A minibinder against a primase P4 C-terminal domain

The starting design is a 93-residue helical minibinder that lies against a largely helical face of the bacteriophage/plasmid primase P4 C-terminal domain-containing protein from Acidaminococcaceae. The structures and the effect of every change are computed, with no laboratory measurement behind them.

Target sequence: MRKSKVVTLMNYNLTDFGNAERLHDMFGKTWKYLEEYKTWLHWDGHHWKSKNTLQACWAAAEAFQTLAEEIYKLPAPEDKWELERRLRIMTWLQRSKCNFRSKNALLFLRGMLESGQF

Starting binder: MSEERRKAIEEIKKYLKILEEMKDDEDARELLIAIAVKYYLKAKLFEKLDTFLNKYGVEEEMKELIKKIAKNKGLRKLYVELVEDRVKEKEKQ

Structure prediction before any mutation:
């Protein structure tokens, strides 16, 4: 992942909506929600696969873990503010990997994906 | 063994006892873990720090960030200051 994208993902608020913004950017076009069928679709590189809420939650948790990995790989923080910011974000991402936080973020993500249709 | 290192070890033992008795206050648990990390860093007890982080279930990504902090004298100082500031804020409450 590019450093500039990692910084963008870090800048979203430490909220369920901010997590939805992270997922929106990280998932790109590989996830859809079909409102009519109340189901997720995931592009596996070859096919769209039906996914239930638990499977989407696992994907969200994996995305938060991936972002956490990218953060610890960044160059050392240059000052106290950046150090504190990284520690705060890292704590938030750790807390975000539970089903409760992942479900809340996915609820917002559904709205974001549907709003792009007009 | 320096006097600073000896005092840090004594403080660590105290906080480990409290952590073993913790039940459901996640914010208090996180603060106590941060205080313990502060003392491990001040005493330069980096191997014991790693063992501590594993025992208390600190996630791998946070451990890697803490390890990066531990390798840099300036970052250790900043981390210690952050934890001390947080303790002072808690004491006002």
């Amino acid at each position: 992942m590019r450093k500039s994208k990692v910084v963008t993902l870090m800048n979203y608020n430490l909220t369920d909506f901010g997590n939805a913004e992270r997922l929106h950017d990280m998932f790109g076009k590989t996830w859809k929600y079909l409102e009519e069928y109340k189901t997720w679709l995931h592009w596996d590189g070859h096919h769209w696969k039906s996914k239930n809420t638990l499977q989407a939650c696992w994907a969200a948790a994996e995305a938060f873990q991936t972002l956490a990995e990218e953060i610890y790989k960044l160059p050392a923080p240059e000052d106290k503010w950046e150090l504190e910011r990284r520690l705060r974000i890292m704590t938030w991402l750790q807390r975000s990997k539970c089903n409760f936080r992942s479900k809340n973020a996915l609820l917002f993500l559904r709205g974001m994906l549907e709003s792009g249709q007009f | 063994m320096s006097e600073e290192r000896r005092k840090a070890i004594e403080e660590i033992k105290k906080y480990l006892k409290i952590l073993e008795e913790m039940k459901d206050d996640e914010d208090a648990r996180e603060l106590l873990i941060a205080i313990a990390v502060k003392y491990y860093l001040k005493a330069k007890l980096f191997e014991k720090l790693d063992t501590f982080l594993n025992k208390y279930g600190v996630e791998e990504e946070m451990k890697e960030l803490i390890k990066k902090i531990a390798k840099n004298k300036g970052l250790r100082k900043l981390y210690v200051e952050l934890v001390e500031d947080r303790v002072k804020e808690k004491e006002k409450q």

The binder's helix 4 lays M62, L65 and I69 across a mostly nonpolar patch that includes target L83, L87 and M90. Its helix 5 meets target K80 with L78, L82 and the acidic E81 and D85. Elsewhere, binder D27 and E30 in helix 2 pair with target R95, and the loop residue E59 pairs with target K97. Each mutant is made from, and compared with, the best design so far, called the template.

With E59T and L78K, the binder is predicted to hold the target far less firmly. No reliable pose emerges. Threonine gives up the charge that pairs with target K97, while lysine puts a positive charge where leucine rests on target D79 and K80. Either change could be responsible.

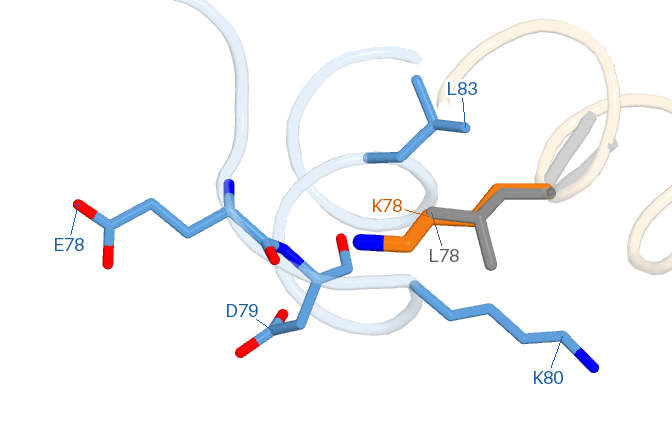
L78K, laid onto the template's pose, near target D79, K80 and L83, with the old side chain gray, the new one orange and target residues blue. Each close-up shows one of several predicted models, with close polar atoms joined by dashes; some don't hold up in repeat predictions, and the text doesn't count them.

The predicted affinity conferred by E30D about equals that of the template. Aspartate is a carbon shorter than glutamate but keeps the salt bridge to target R95, so charge seems to matter more than reach. The template stays as it is.

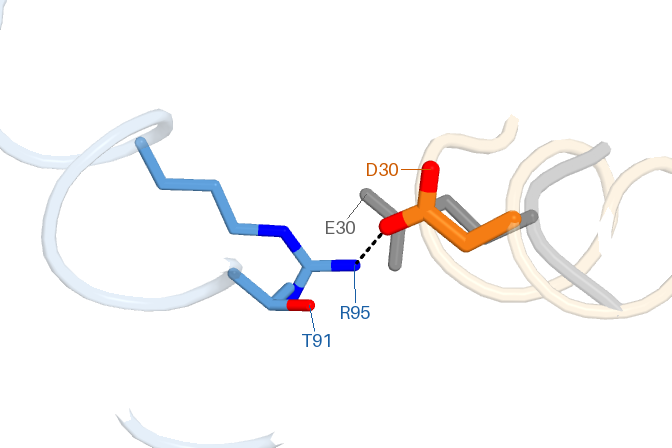
E30D beside target T91 and R95.

L65M is flagged as probably looser than the template. Leucine packs against target R86, L87 and M90, whereas the mutant has no dependable pose. Methionine is also nonpolar, but its flexible chain may brace this patch less well.

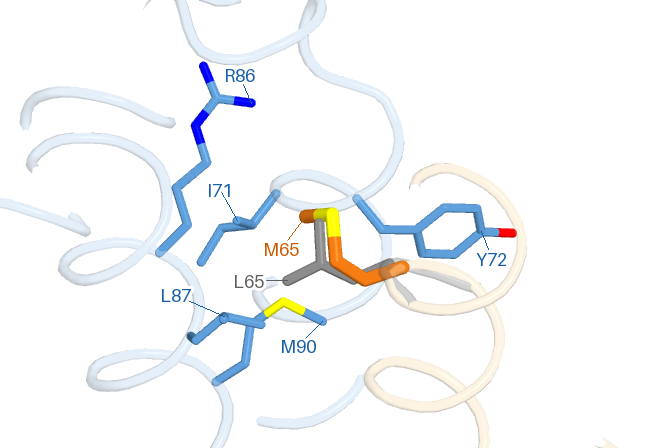
L65M with target Y72, R86, L87 and M90.

The thing to know about E30D together with E61P is that the pair is predicted to strengthen the interaction. D30 still pairs with target R95, and since that change alone is neutral, the gain probably comes from proline. Binder E61 bonds to target Q65 and K97, but lies close to the like charge of target E69. Proline gives up those bonds, removes the repulsion and packs on target A68, E69, Y72 and M90; its ring also suits the start of a helix. The backbone of binder E60 now bonds to target Q65, and binder L65 reaches target Y72, although binder K68 loses its hydrogen bond to that tyrosine's backbone. Both changes enter the template.

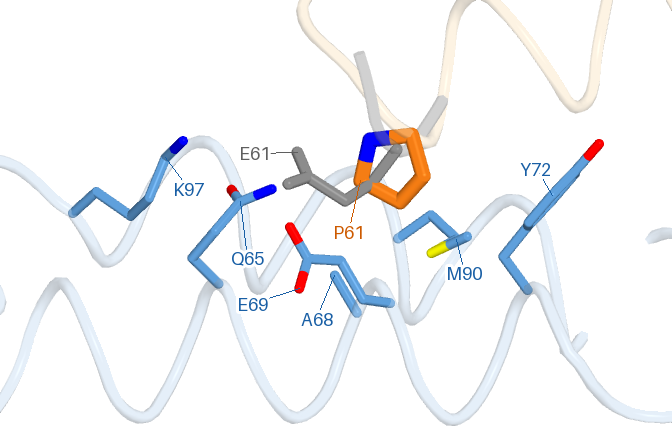
E61P among target Q65, A68, E69, Y72, M90 and K97.

On assessment, L75W is predicted to underperform the template. This helix 5 leucine only grazes target P77 and L83, and tryptophan packs on both and on target A76. Despite small gains elsewhere, binder P61 and L65 leave target Y72 and binder E60 loses its bond to target Q65. The large ring may shift helix 4 out of place.

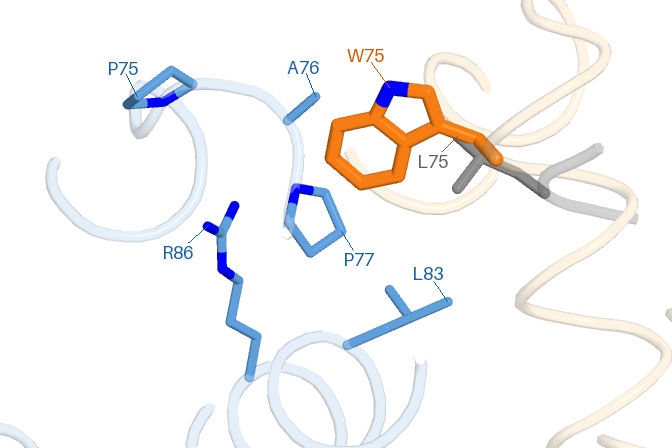
L75W beside target A76, P77 and L83.

The M62L mutant's engagement with the target likely intensifies. Methionine in the template lies on target L87 and M90; leucine settles on target T91 instead, and binder L82 gains contact with target L83. A shorter, branched nonpolar side chain may let the helices seat better. M62L is carried forward.

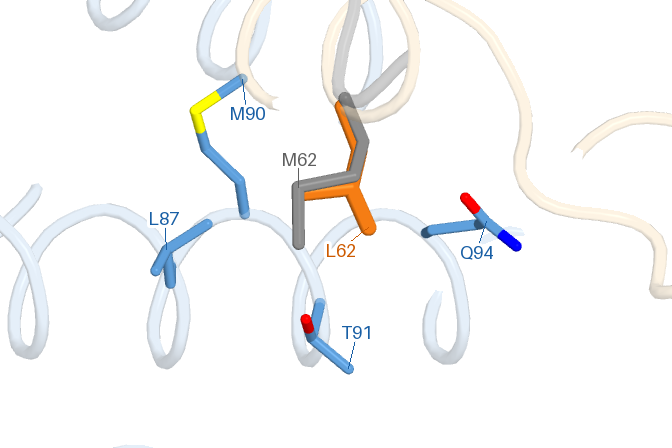
M62L with target L87, M90, T91 and Q94.

With L75W made on this new template, the binder is predicted to hold the target less firmly. Tryptophan packs on target A76 and P77, while binder L78 loses touch with target D79. Again, added bulk at the rim appears to cost contact elsewhere.

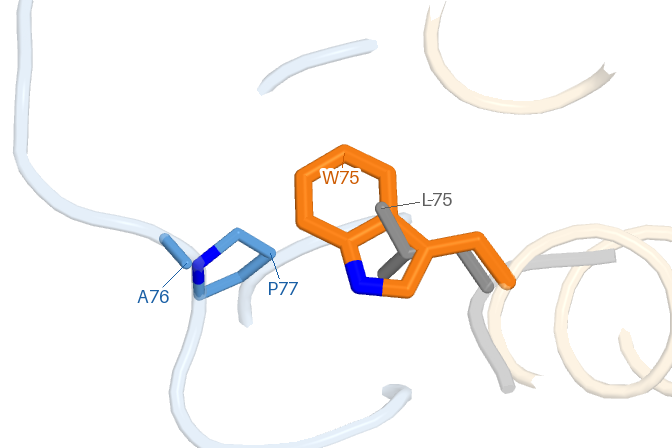
L75W against target A76 and P77.

The predicted affinity conferred by L62Q falls far below that of the template. Leucine's packing on target T91 gives way to an uncertain pose. Glutamine is similar in size, but its amide is probably costly to take out of water in these largely nonpolar surroundings.

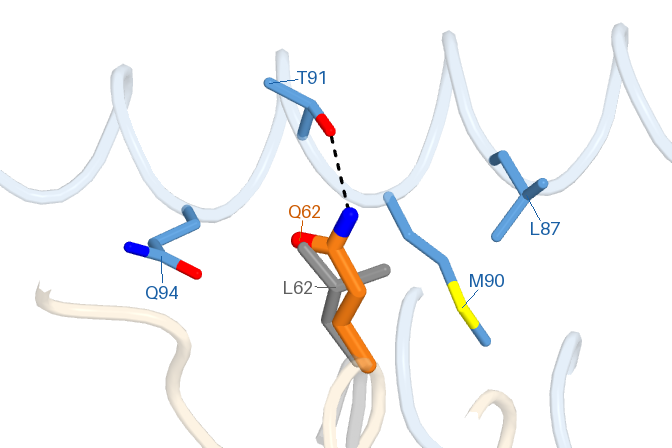
L62Q near target L87, M90, T91 and Q94.

L82I is flagged as probably tighter than the template. Both isomers pack on target K80, L83 and E84, so the contacts do not explain the gain, though branching nearer the backbone may give a closer fit. The template takes up L82I.

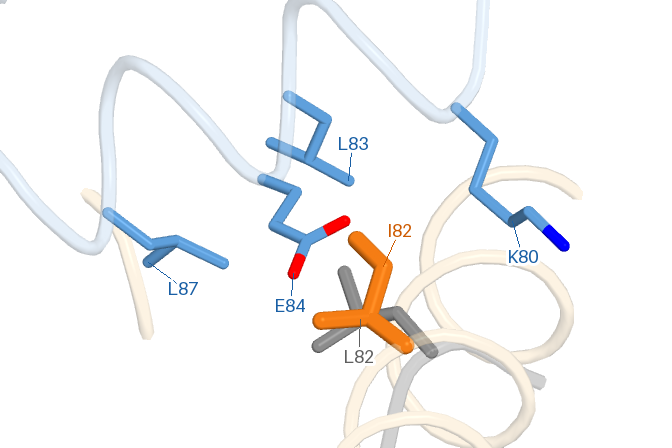
L82I against target K80, L83 and E84.

The thing to know about E59H with L65K is that the pair is predicted to weaken the interaction greatly. The mutant finds no convincing pose. Histidine removes the negative charge facing target K97, and lysine brings a charge to the place where leucine covers target Y72, L87 and M90. The two effects cannot be separated.

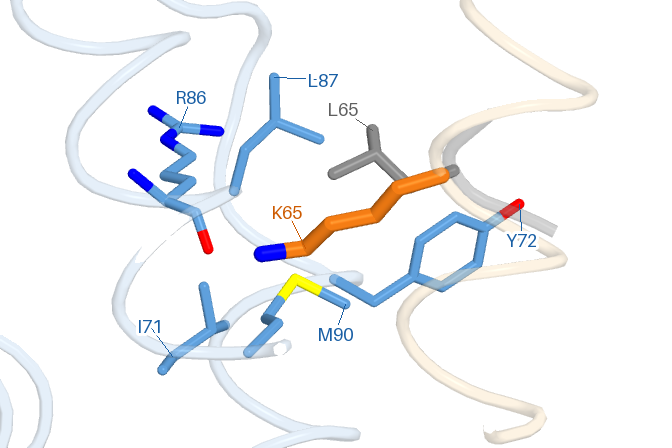
L65K, laid onto the template's pose, among target Y72, R86, L87 and M90.

On assessment, the mutant with E60K and L78A is predicted to underperform the template by a wide margin. K60 keeps the bond to target Q65, which needs only the backbone. Alanine merely brushes target K80 and L83, where leucine packs on K80, and binder E59 stops packing on target Q94. Lost packing is a plausible cause, but the charge reversal may also count.

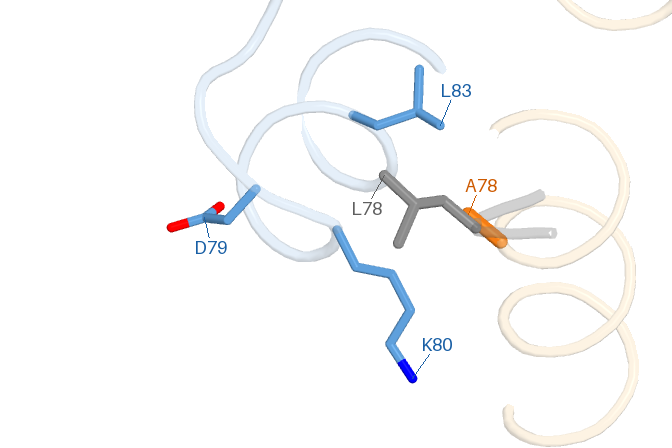
L78A near target D79, K80 and L83.

With E59S and E91L, engagement with the target likely fades. Serine keeps the contacts with target Q94 and adds a hydrogen bond, but forfeits the salt bridge to target K97. Binder E26 also parts from target R95, and the backbone bonds from binder G57 and E60 to target Q94 and Q65 disappear. Binder position 91, in helix 5, makes no lasting contact as either residue.

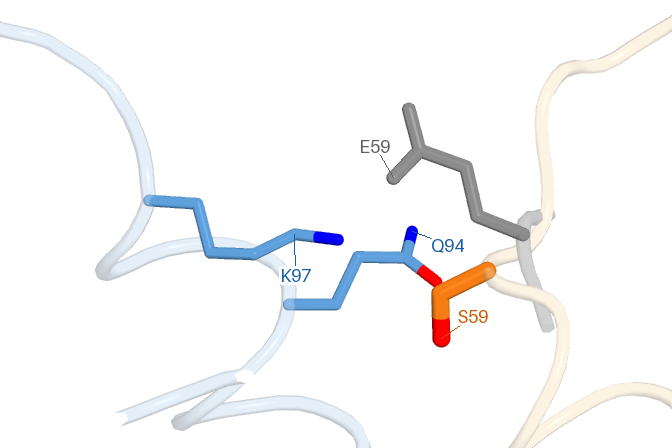
E59S beside target Q94 and K97.

With E59S alone, the binder is predicted to hold the target far less firmly. The same bonds go, and new contacts from binder P61 to target Q65 and from binder K68 to target Y72 do not compensate. Glutamate's salt bridge therefore seems to anchor the whole loop. The contacts do not show why the loss is milder with E91L present.

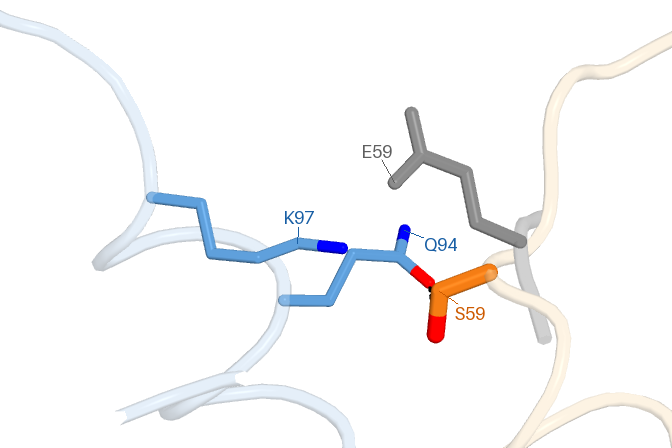
E59S, as a single change, with target Q94 and K97.

The predicted affinity conferred by L65Y roughly matches that of the template. Tyrosine keeps leucine's contacts with target Y72, L87 and M90, extends to target L83 and R86, and hydrogen-bonds to the arginine. The site evidently has room for a ring, but the extra contact brings no clear benefit, and leucine stays.

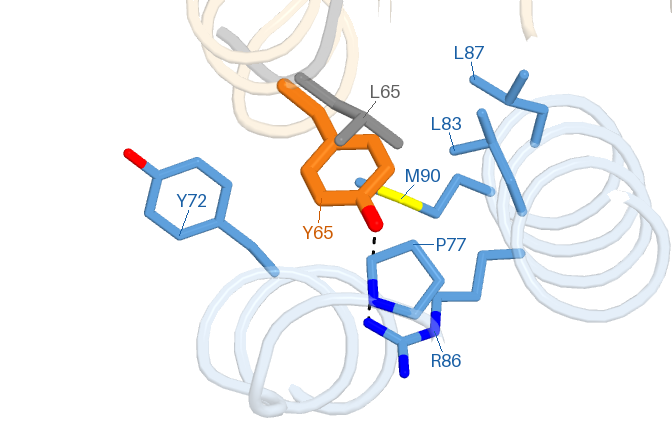
L65Y among target Y72, L83, R86, L87 and M90.

L78A alone is flagged as probably much looser than the template. Its pose is unresolved, and the result shows that trimming this leucine suffices for a large predicted loss without E60K. A methyl group is presumably too small to cover the hydrocarbon stem of target K80.

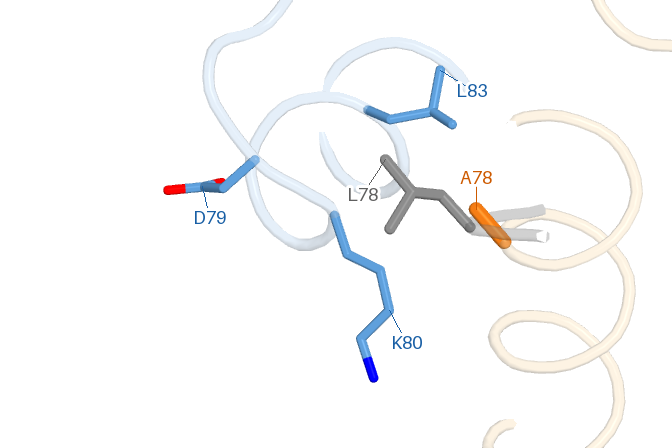
L78A, as a single change, beside target D79, K80 and L83.

The thing to know about L62N is that it is predicted to weaken the interaction. Asparagine leaves target T91 to pack on target M90 and bond to its backbone, while binder I69 loses target L83. The hydrogen bond apparently does not repay the loss of leucine's nonpolar surface.

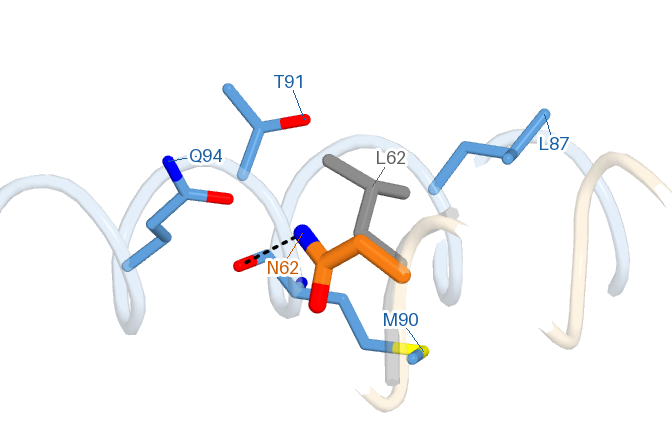
L62N with target L87, M90, T91 and Q94.

On assessment, P61I is predicted to fall far short of the template. Proline nestles against target A68, E69, Y72 and M90, but the isoleucine mutant cannot be placed with confidence. Being uncharged is thus not enough, and proline's compact shape or backbone restraint probably matters too.

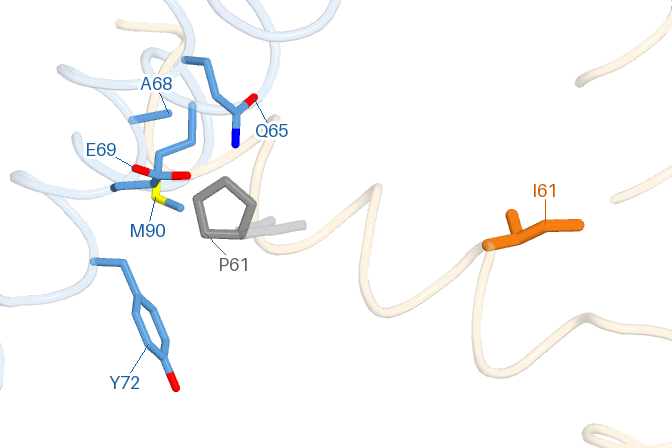
P61I, laid onto the template's pose, among target A68, E69, Y72 and M90.

The L62S mutant's engagement with the target likely fades sharply. Serine loses the packing on target T91 and scarcely reaches target M90 and Q94. Small and polar, it probably leaves the space underfilled.

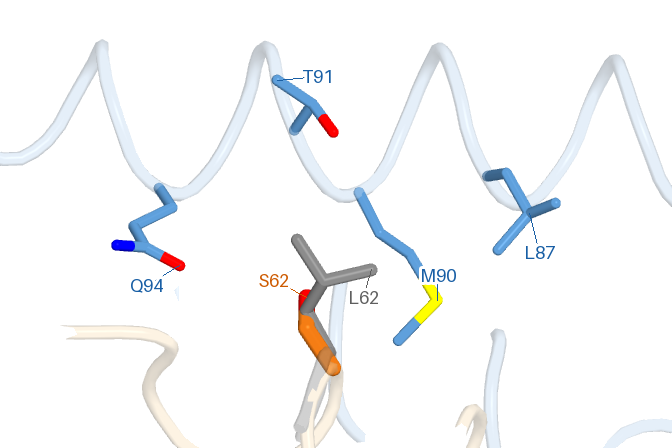
L62S near target L87, M90, T91 and Q94.

The best design overall carries E30D, E61P, M62L and L82I. It has a confidently modelled interface and is predicted to bind far better than the starting design.

Final binder: MSEERRKAIEEIKKYLKILEEMKDDEDARDLLIAIAVKYYLKAKLFEKLDTFLNKYGVEEPLKELIKKIAKNKGLRKLYVEIVEDRVKEKEKQ

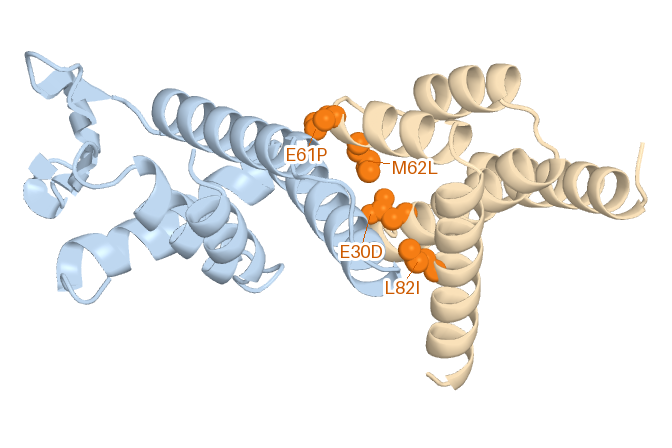
The final complex, with the target pale blue, the binder pale orange and the side chains that differ from the start as orange spheres.

The predictions favor a closely fitted nonpolar center ringed by acidic side chains. In the binder's center, they prefer proline at 61 beside target E69 and Y72, leucine at 62 against target T91, and leucine or tyrosine at 65 over target L87 and M90. In helix 5, they prefer leucine to alanine at 78 and isoleucine to leucine at 82, both packing on target K80. At the edges, they favor glutamate at 59 for target K97 and accept either acid at 30, which joins binder E26 and D27 around target R95. Binder E81 and D85 pair with target K80, though neither is varied.

The predictions weigh against glutamate or isoleucine at binder position 61, polar residues at 62, methionine at 62 or 65, tryptophan at 75, and giving up the charge at 59 or the bulk at 78. On this surface, they reward a side chain that fits and leaves its neighbors seated over one that simply touches more of the target.